Fitting a small helical binder to a Variovorax DUF1918 protein

A surface that mixes nonpolar side chains with charges of both signs poses a chemical problem. A binder must cover the nonpolar parts while leaving each charged group either a partner or access to water. The site considered here, on a DUF1918 domain-containing protein from Variovorax, is such a surface, built from strands, loops and short stretches of helix.

Target sequence: MSFEKIRLRFGRTFHRGDRVISEGRPGTITGATYPHVRVRFDGRQIAVPCDPCELHVGTAPIATLSALVPQPS

Starting binder, a 74-residue minibinder: SGPFSPEDIALIEVYQDKIDEAVRKDDPAALREIADNIRISRPLRRLLERNPSDPETRRRVIRAFVEATRRLAA

Predicted structure:
């Protein structure tokens, strides 16, 4: 129910298990308590309550990491 | 800024419980993570800054943050 309330209020679609990035930190959505989305950031044990608008879904921390690593030839 | 919502109070209580557990277990890694979570969470930062005129809620939030910080310093 909280994810649906967040979708209706913020226009943002989130599901438990989604990969997200907030201010360069990758993590996984573990739940929601309206109006917050709970995110377990990589390397952490404790989920962090986040505002929905600061989360960026589905654009892969792996792609971001690859962009940071590639060297121009 | 007004009274804390039931959701805000629930966040405070969860973090108080996590700090109490980490202190009981003498687990400095858990205390470091909790302190870092407080710094990076916009909702938790808003709670820390929000309503100094409510002394009971302010004491609960300050107690949680101070205890985490003290354990890191020790």
């Amino acid at each position: 129910m909280s994810f649906e309330k967040i979708r209706l209020r913020f226009g943002r679609t989130f599901h438990r298990g989604d990969r997200v990035i907030s201010e360069g930190r990758p993590g996984t959505i573990t739940g929601a308590t309206y109006p917050h989305v709970r995110v377990r950031f990589d390397g952490r044990q404790i989920a962090v309550p986040c505002d929905p608008c600061e989360l960026h879904v589905g654009t892969a921390p792996i792609a971001t990491l690859s962009a940071l690593v590639p060297q121009p030839s | 800024s007004g009274p804390f919502s039931p959701e805000d109070i629930a966040l405070i209580e969860v973090y108080q419980d996590k700090i109490d557990e980490a202190v009981r277990k003498d687990d400095p890694a858990a205390l470091r993570e909790i302190a870092d979570n407080i710094r990076i969470s916009r909702p938790l930062r808003r709670l820390l800054e929000r309503n100094p005129s409510d002394p009971e809620t302010r004491r609960r939030v300050i107690r949680a943050f101070v205890e985490a910080t003290r354990r890191l310093a020790a």

Every structure and every effect on binding described here was computed by modelling the complex, and none was measured.

At the start, the binder's first helix placed Leu11 on target Pro49 and Lys18 on target Ile46. From the second helix, Glu33 hydrogen-bonded to the backbone of target Gln45 and Ile46. From the third, Arg42 and Arg46 formed salt bridges with target Glu23 and Asp51, respectively. Each trial was built on the running best and compared with it. Mutations always refer to the binder.

Trial 1, L48A+P52F, reduced predicted binding. Neither Leu48 in the third helix nor Pro52 in the following loop had steady target contact, yet the variant could not be placed with confidence. Trimming a leucine and replacing a rigid proline may have disturbed the binder's own fold. The starting design was kept.

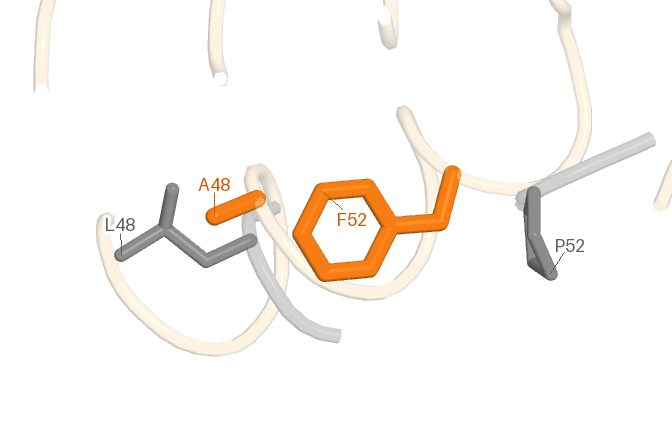
L48A+P52F, with no target residue near enough to draw; in the close-ups, old side chains are gray, new ones orange and target residues blue. Only one of the repeated predictions is pictured each time, with dashes for its possible hydrogen bonds; the text counts only contacts that most of the models share.

Trial 2, K18L+D27N+A68S, greatly improved predicted binding. Leu18 only grazed target Arg38, Ile46 and Ala47, but it removed a positive charge near that arginine. Loop residue Asn27 gained a hydrogen bond to target Gln45, while position 68 stayed out of contact. The pose also shifted: binder Glu7 paired with target Arg9, Leu11 reached target His36, and Val14 met target Thr33, while binder Tyr15 and Asn37 lost hydrogen bonds. No single mutation could be credited, and all three entered the running best.

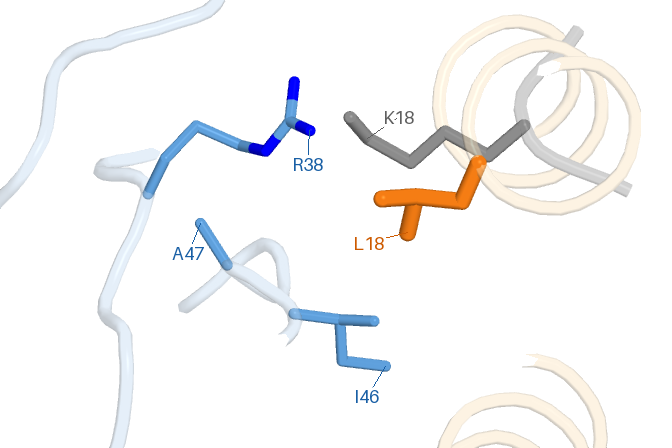
K18L beside target Arg38, Ile46 and Ala47.

In trial 3, E7K+N27L, predicted binding fell sharply. Glu7, in the first helix, had paired with target Arg9 and rested on target Pro35. Lysine would face that arginine with a like charge, and the side chain of Leu27 could not hydrogen-bond to target Gln45. Either might explain why no reliable pose emerged.

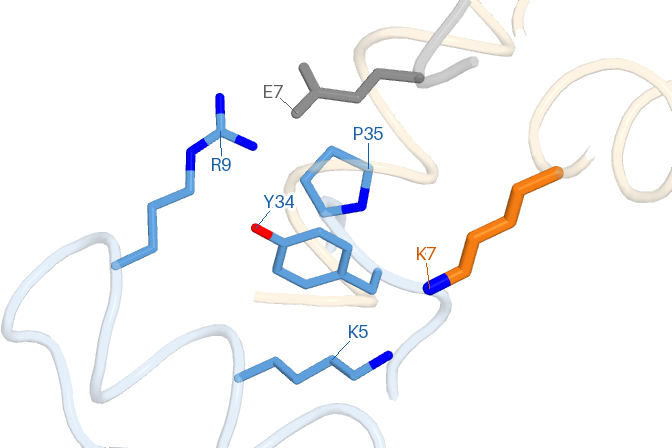
E7K with target Lys5, Arg9, Tyr34 and Pro35.

With F4L+S53G, trial 4 improved predicted binding. Both positions lay in loops, without steady target contact before or after. Elsewhere, binder Ala30 and Arg42 lost some packing against target Gln45 and Glu23, so the contacts did not explain the gain. This variant became the running best.

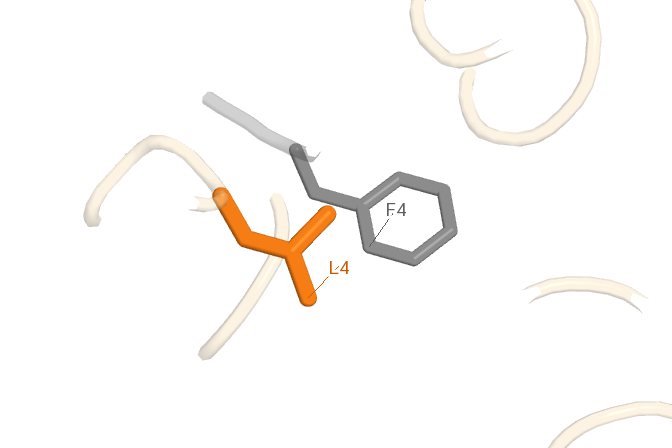
F4L, with no target residue close enough to show.

Trial 5 combined E7D+D36Y, and predicted binding was reduced. Asp7 kept both the salt bridge to target Arg9 and the packing on target Pro35. In the second helix, Asp36 had brushed target Arg44, whereas Tyr36 brushed target Arg25. The shorter acid at position 7 or the lost charge at position 36 may have been responsible.

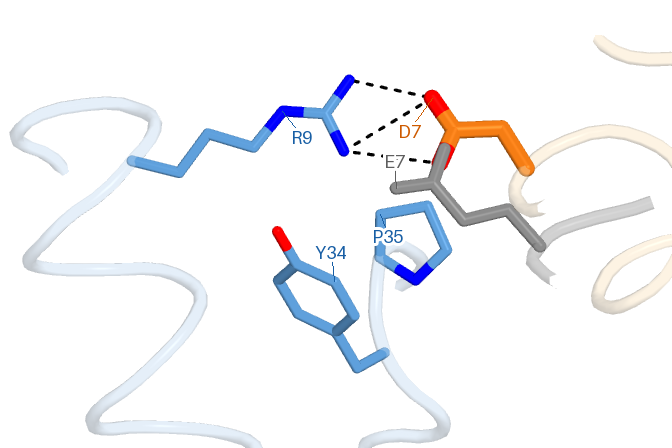
E7D near target Arg9, Tyr34 and Pro35.

L11K+L18K, in trial 6, greatly reduced predicted binding and left the pose uncertain. Leu11 had lain against the rings of target His36 and Pro49, where a lysine would probably pay for shedding water from its charge. The second mutation returned a positive charge to the neighborhood of target Arg38.

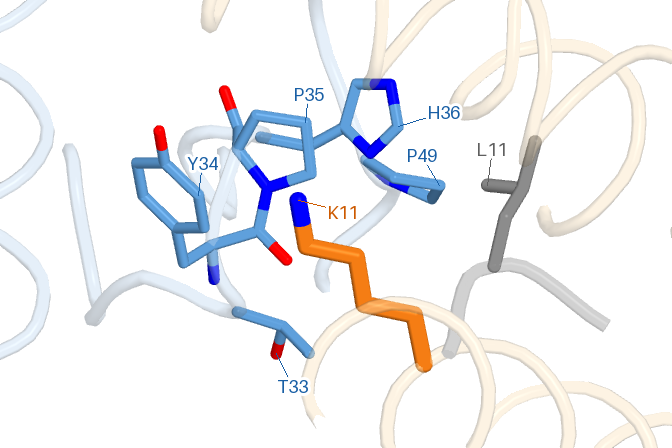
L11K among target Thr33, Tyr34, Pro35, His36 and Pro49.

Trial 7, D36E+N37Q+R42F, brought a large reduction in predicted binding. Glu36 gained a salt bridge to target Arg44, and Gln37 lay on target Val48 as Asn37 had. Phe42, however, merely packed against target Glu23 and Glu54, both of which Arg42 had paired with, and binder Pro43 left target His36 and Cys50. An aromatic ring cannot balance carboxylates, which plausibly outweighed the new ion pair.

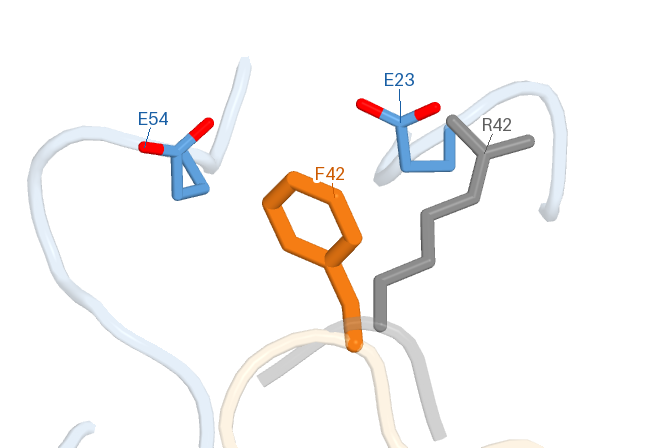
R42F next to target Glu23 and Glu54.

After E7L+N27D in trial 8, predicted binding was much reduced. Leu7 packed on target Tyr34 and Pro35 but had no charge to offer target Arg9, and Asp27 lost the hydrogen bond to target Gln45. Binder Val14 also left target Arg38. Added packing of Leu18 and Ala30 on target Ile46 apparently did not compensate.

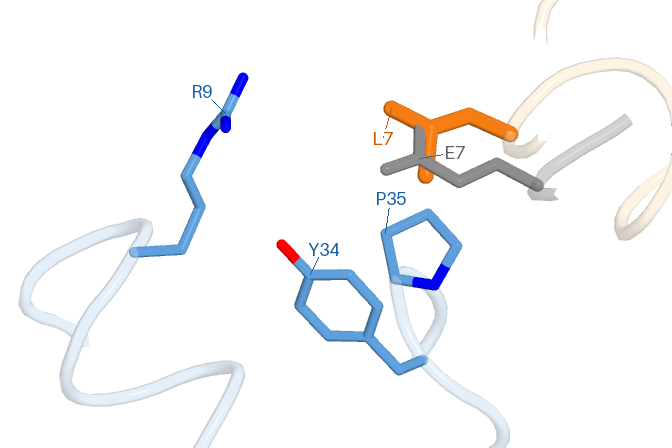
E7L with target Arg9, Tyr34 and Pro35.

Trial 9 paired E7D+V14A and reduced predicted binding. Asp7 again preserved the glutamate's contacts. Val14, in the first helix, had spanned target Thr33, Arg38 and Pro49, but the smaller alanine reached only Pro49, and binder Pro43 lost its packing on target His36 and Cys50. Poorer filling of the interface was a likely cause, although a cost from Asp7 could not be excluded.

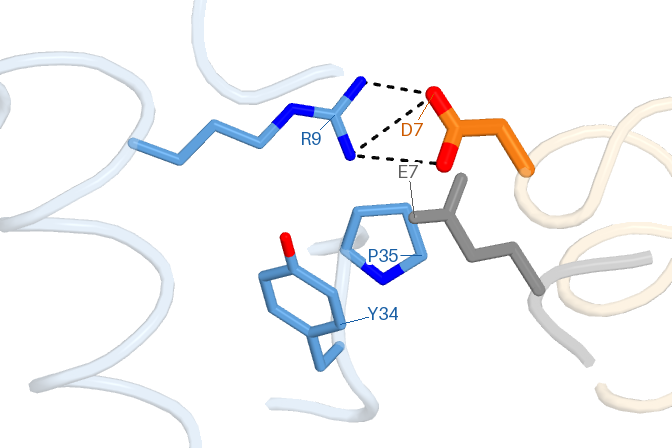
E7D alongside target Arg9, Tyr34 and Pro35.

For E7R+A30K, trial 10, predicted binding dropped steeply, and no dependable pose was found. Arg7 would be expected to repel target Arg9. Ala30, in the second helix, had sat just within reach of target Gln45 and Ile46, where a long, charged lysine may have been hard to accommodate.

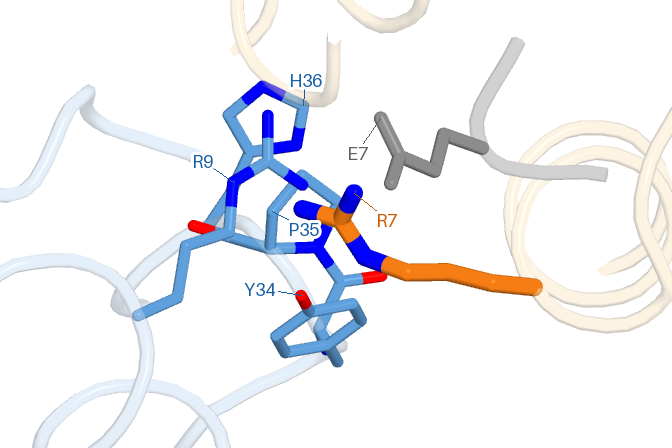
E7R near target Arg9, Tyr34, Pro35 and His36.

Trial 11, E33K+I40F, greatly reduced predicted binding, leaving the binder's position unresolved. Glu33 had packed along target Arg44, Gln45 and Ile46 while hydrogen-bonding to the backbone there. A carboxylate can accept hydrogen bonds from backbone NH groups, which a lysine side chain cannot. Ile40 had only skimmed target Arg25, so it had less contact to lose.

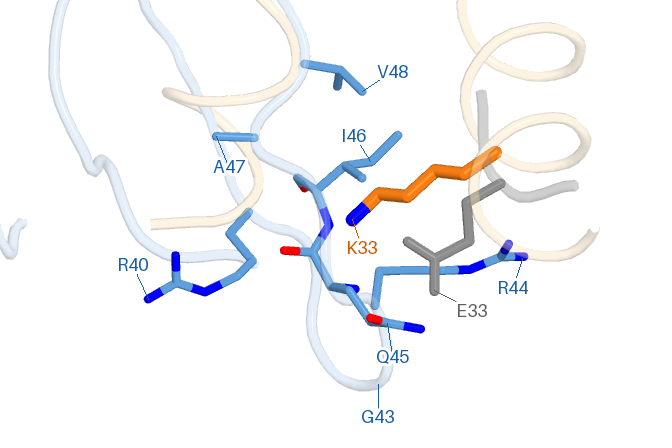
E33K against the target stretch from Gly43 to Val48, with target Arg40 nearby.

With L11F+V14I+R42Q in trial 12, predicted binding was severely reduced, and the model settled on no clear pose. The first two mutations enlarged side chains that already met at target Pro49, perhaps crowding it. Neutral Gln42 also could not keep the salt bridges to target Glu23 and Glu54, so crowding and charge loss could not be separated.

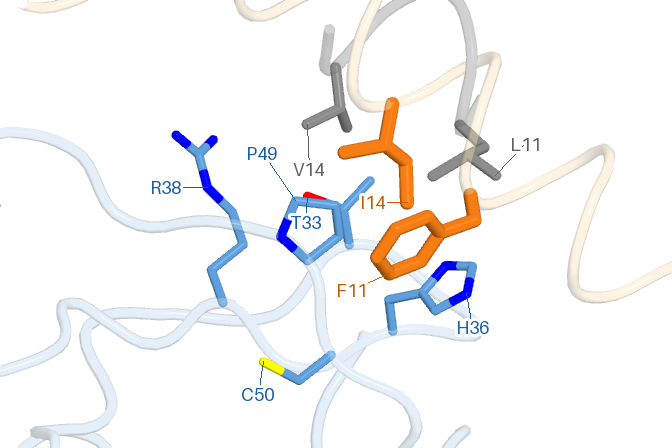
L11F+V14I with target Thr33, His36, Arg38, Pro49 and Cys50.

A30P+E33D, trial 13, cut predicted binding heavily and gave no trustworthy pose. Proline lacks a backbone NH and may have distorted the second helix near target Gln45 and Ile46. Asp33 retained the negative charge but, being one methylene shorter, may have fallen short of their backbone.

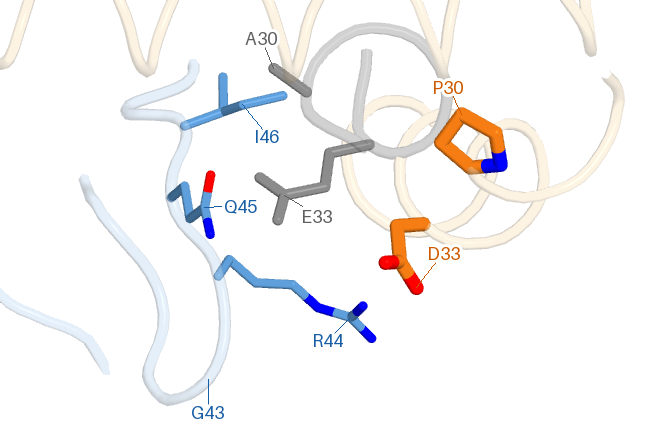
A30P+E33D facing target Gly43, Arg44, Gln45 and Ile46.

In trial 14, E7Y+A10V+E33D, predicted binding was greatly reduced, again with an uncertain pose. Tyr7 removed the charge opposite target Arg9, and Val10 added bulk where alanine had lightly met target Tyr34. The recurrence of Asp33 fitted the idea that length mattered there, without isolating it.

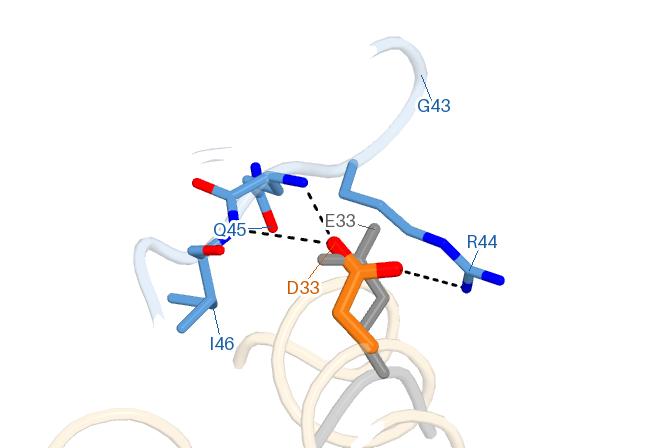
E33D beside target Gly43, Arg44, Gln45 and Ile46.

Trial 15, E7W+R42K+R46N, reduced predicted binding by a wide margin. Trp7 packed on target Phe10, Pro35, His36, Asp51 and Pro52 and hydrogen-bonded to His36, but the salt bridge to target Arg9 was gone. Lys42 paired only with target Glu54, Asn46 lost target Asp51, and binder Pro43 left target His36 and Cys50. Broad aromatic contact was apparently a poor exchange for these losses.

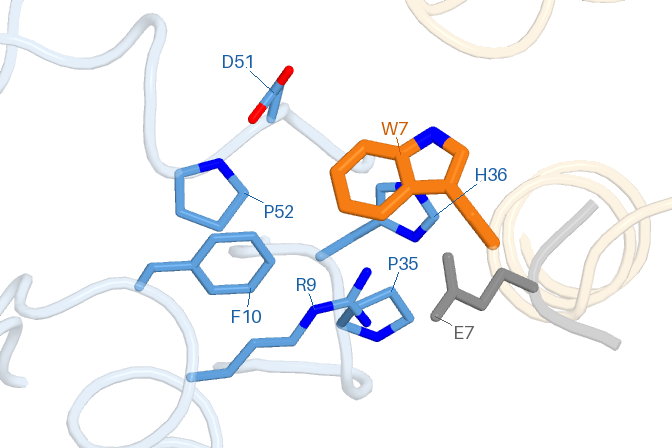
W7 of the E7W mutation among target Arg9, Phe10, Pro35, His36, Asp51 and Pro52.

V14A+E33R+I34M, in trial 16, caused a large fall in predicted binding, and the binder could not be reliably positioned. Ala14 shrank the side chain over target Thr33 and Arg38, while Arg33 put a positive charge beside target Arg44 and removed the carboxylate that had held the backbone. Flexible methionine also replaced Ile34, which had packed on target Ile46. Any of these could have contributed.

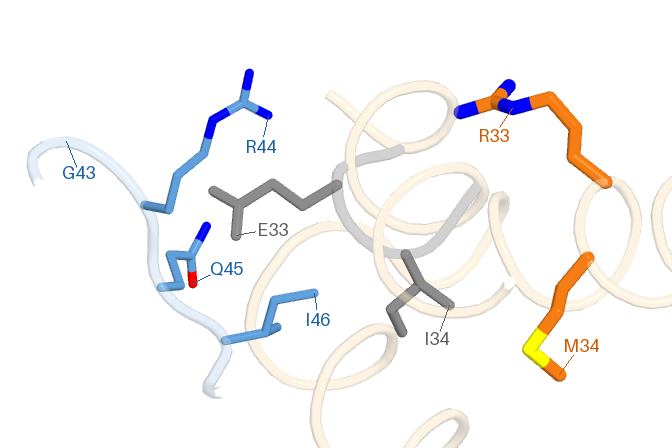
E33R+I34M near target Gly43, Arg44, Gln45 and Ile46.

Trial 17, R42E+R46Y, left predicted binding greatly reduced. The arginines had paired with target Glu23, Glu54 and Asp51, whereas neither replacement made steady contact, and binder Pro43 again lost target His36 and Cys50. This acidic patch probably repelled Glu42 and found no counter-charge in Tyr46.

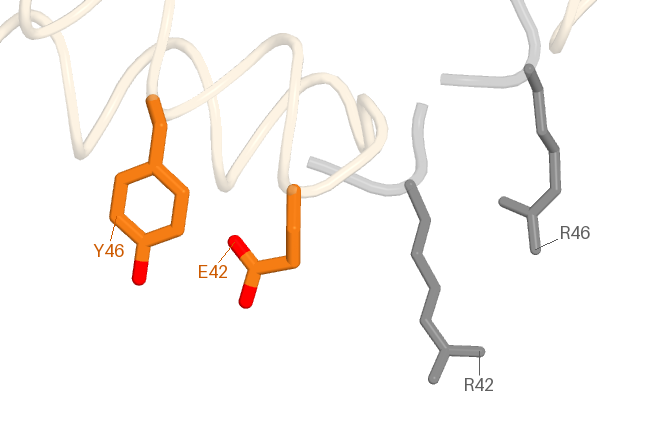
R42E+R46Y, with no target residue within drawing range.

Trial 18, T57A+I62G, improved predicted binding. Both positions lay in the fourth helix and had no steady target contact in either form, so the contacts offered no explanation. The variant became the running best.

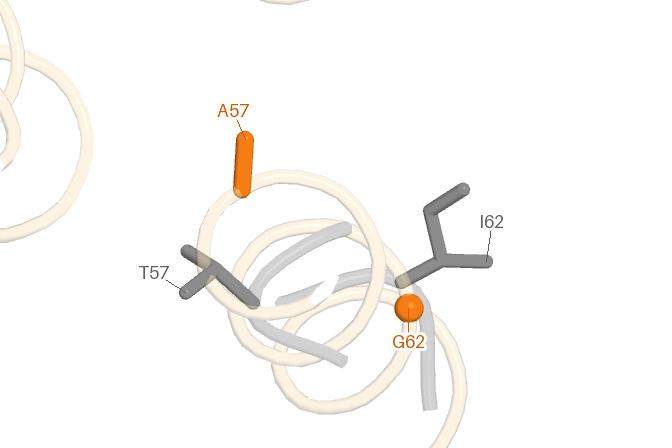
T57A+I62G, with no target residue close enough to appear.

That design was the best overall. It carried F4L+K18L+D27N+S53G+T57A+I62G+A68S, with a confidently modelled interface and predicted binding greatly improved over the start.

Final binder: SGPLSPEDIALIEVYQDLIDEAVRKDNPAALREIADNIRISRPLRRLLERNPGDPEARRRVGRAFVESTRRLAA

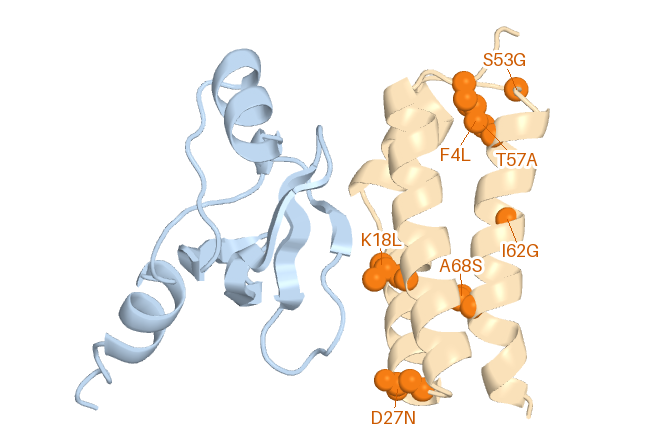
The whole final complex, with the target pale blue, the binder pale orange and side chains that differ from the start as orange spheres.

The predictions favor a nonpolar center flanked by matched polar groups, although every trial changed several residues, so each preference is an inference. In the center, binder Leu11, Val14, Tyr15 and Pro43 covered the target surface around His36 and Pro49, while Ile34 rested on target Ile46. Medium-sized aliphatic side chains are favored at positions 11 and 14, with leucine rather than lysine at 18.

Around that center, the predictions favor glutamate at position 7 for target Arg9, asparagine at 27 for target Gln45, and a full-length glutamate at 33 for the backbone of target Gln45 and Ile46. They also favor arginines at 42 and 46, which in the final model paired with target Glu23 and with target Asp51 and Glu54, respectively. They argue against positive charge at 7, 11 or 33, against shortening either glutamate, and against trading salt bridges for nonpolar contact.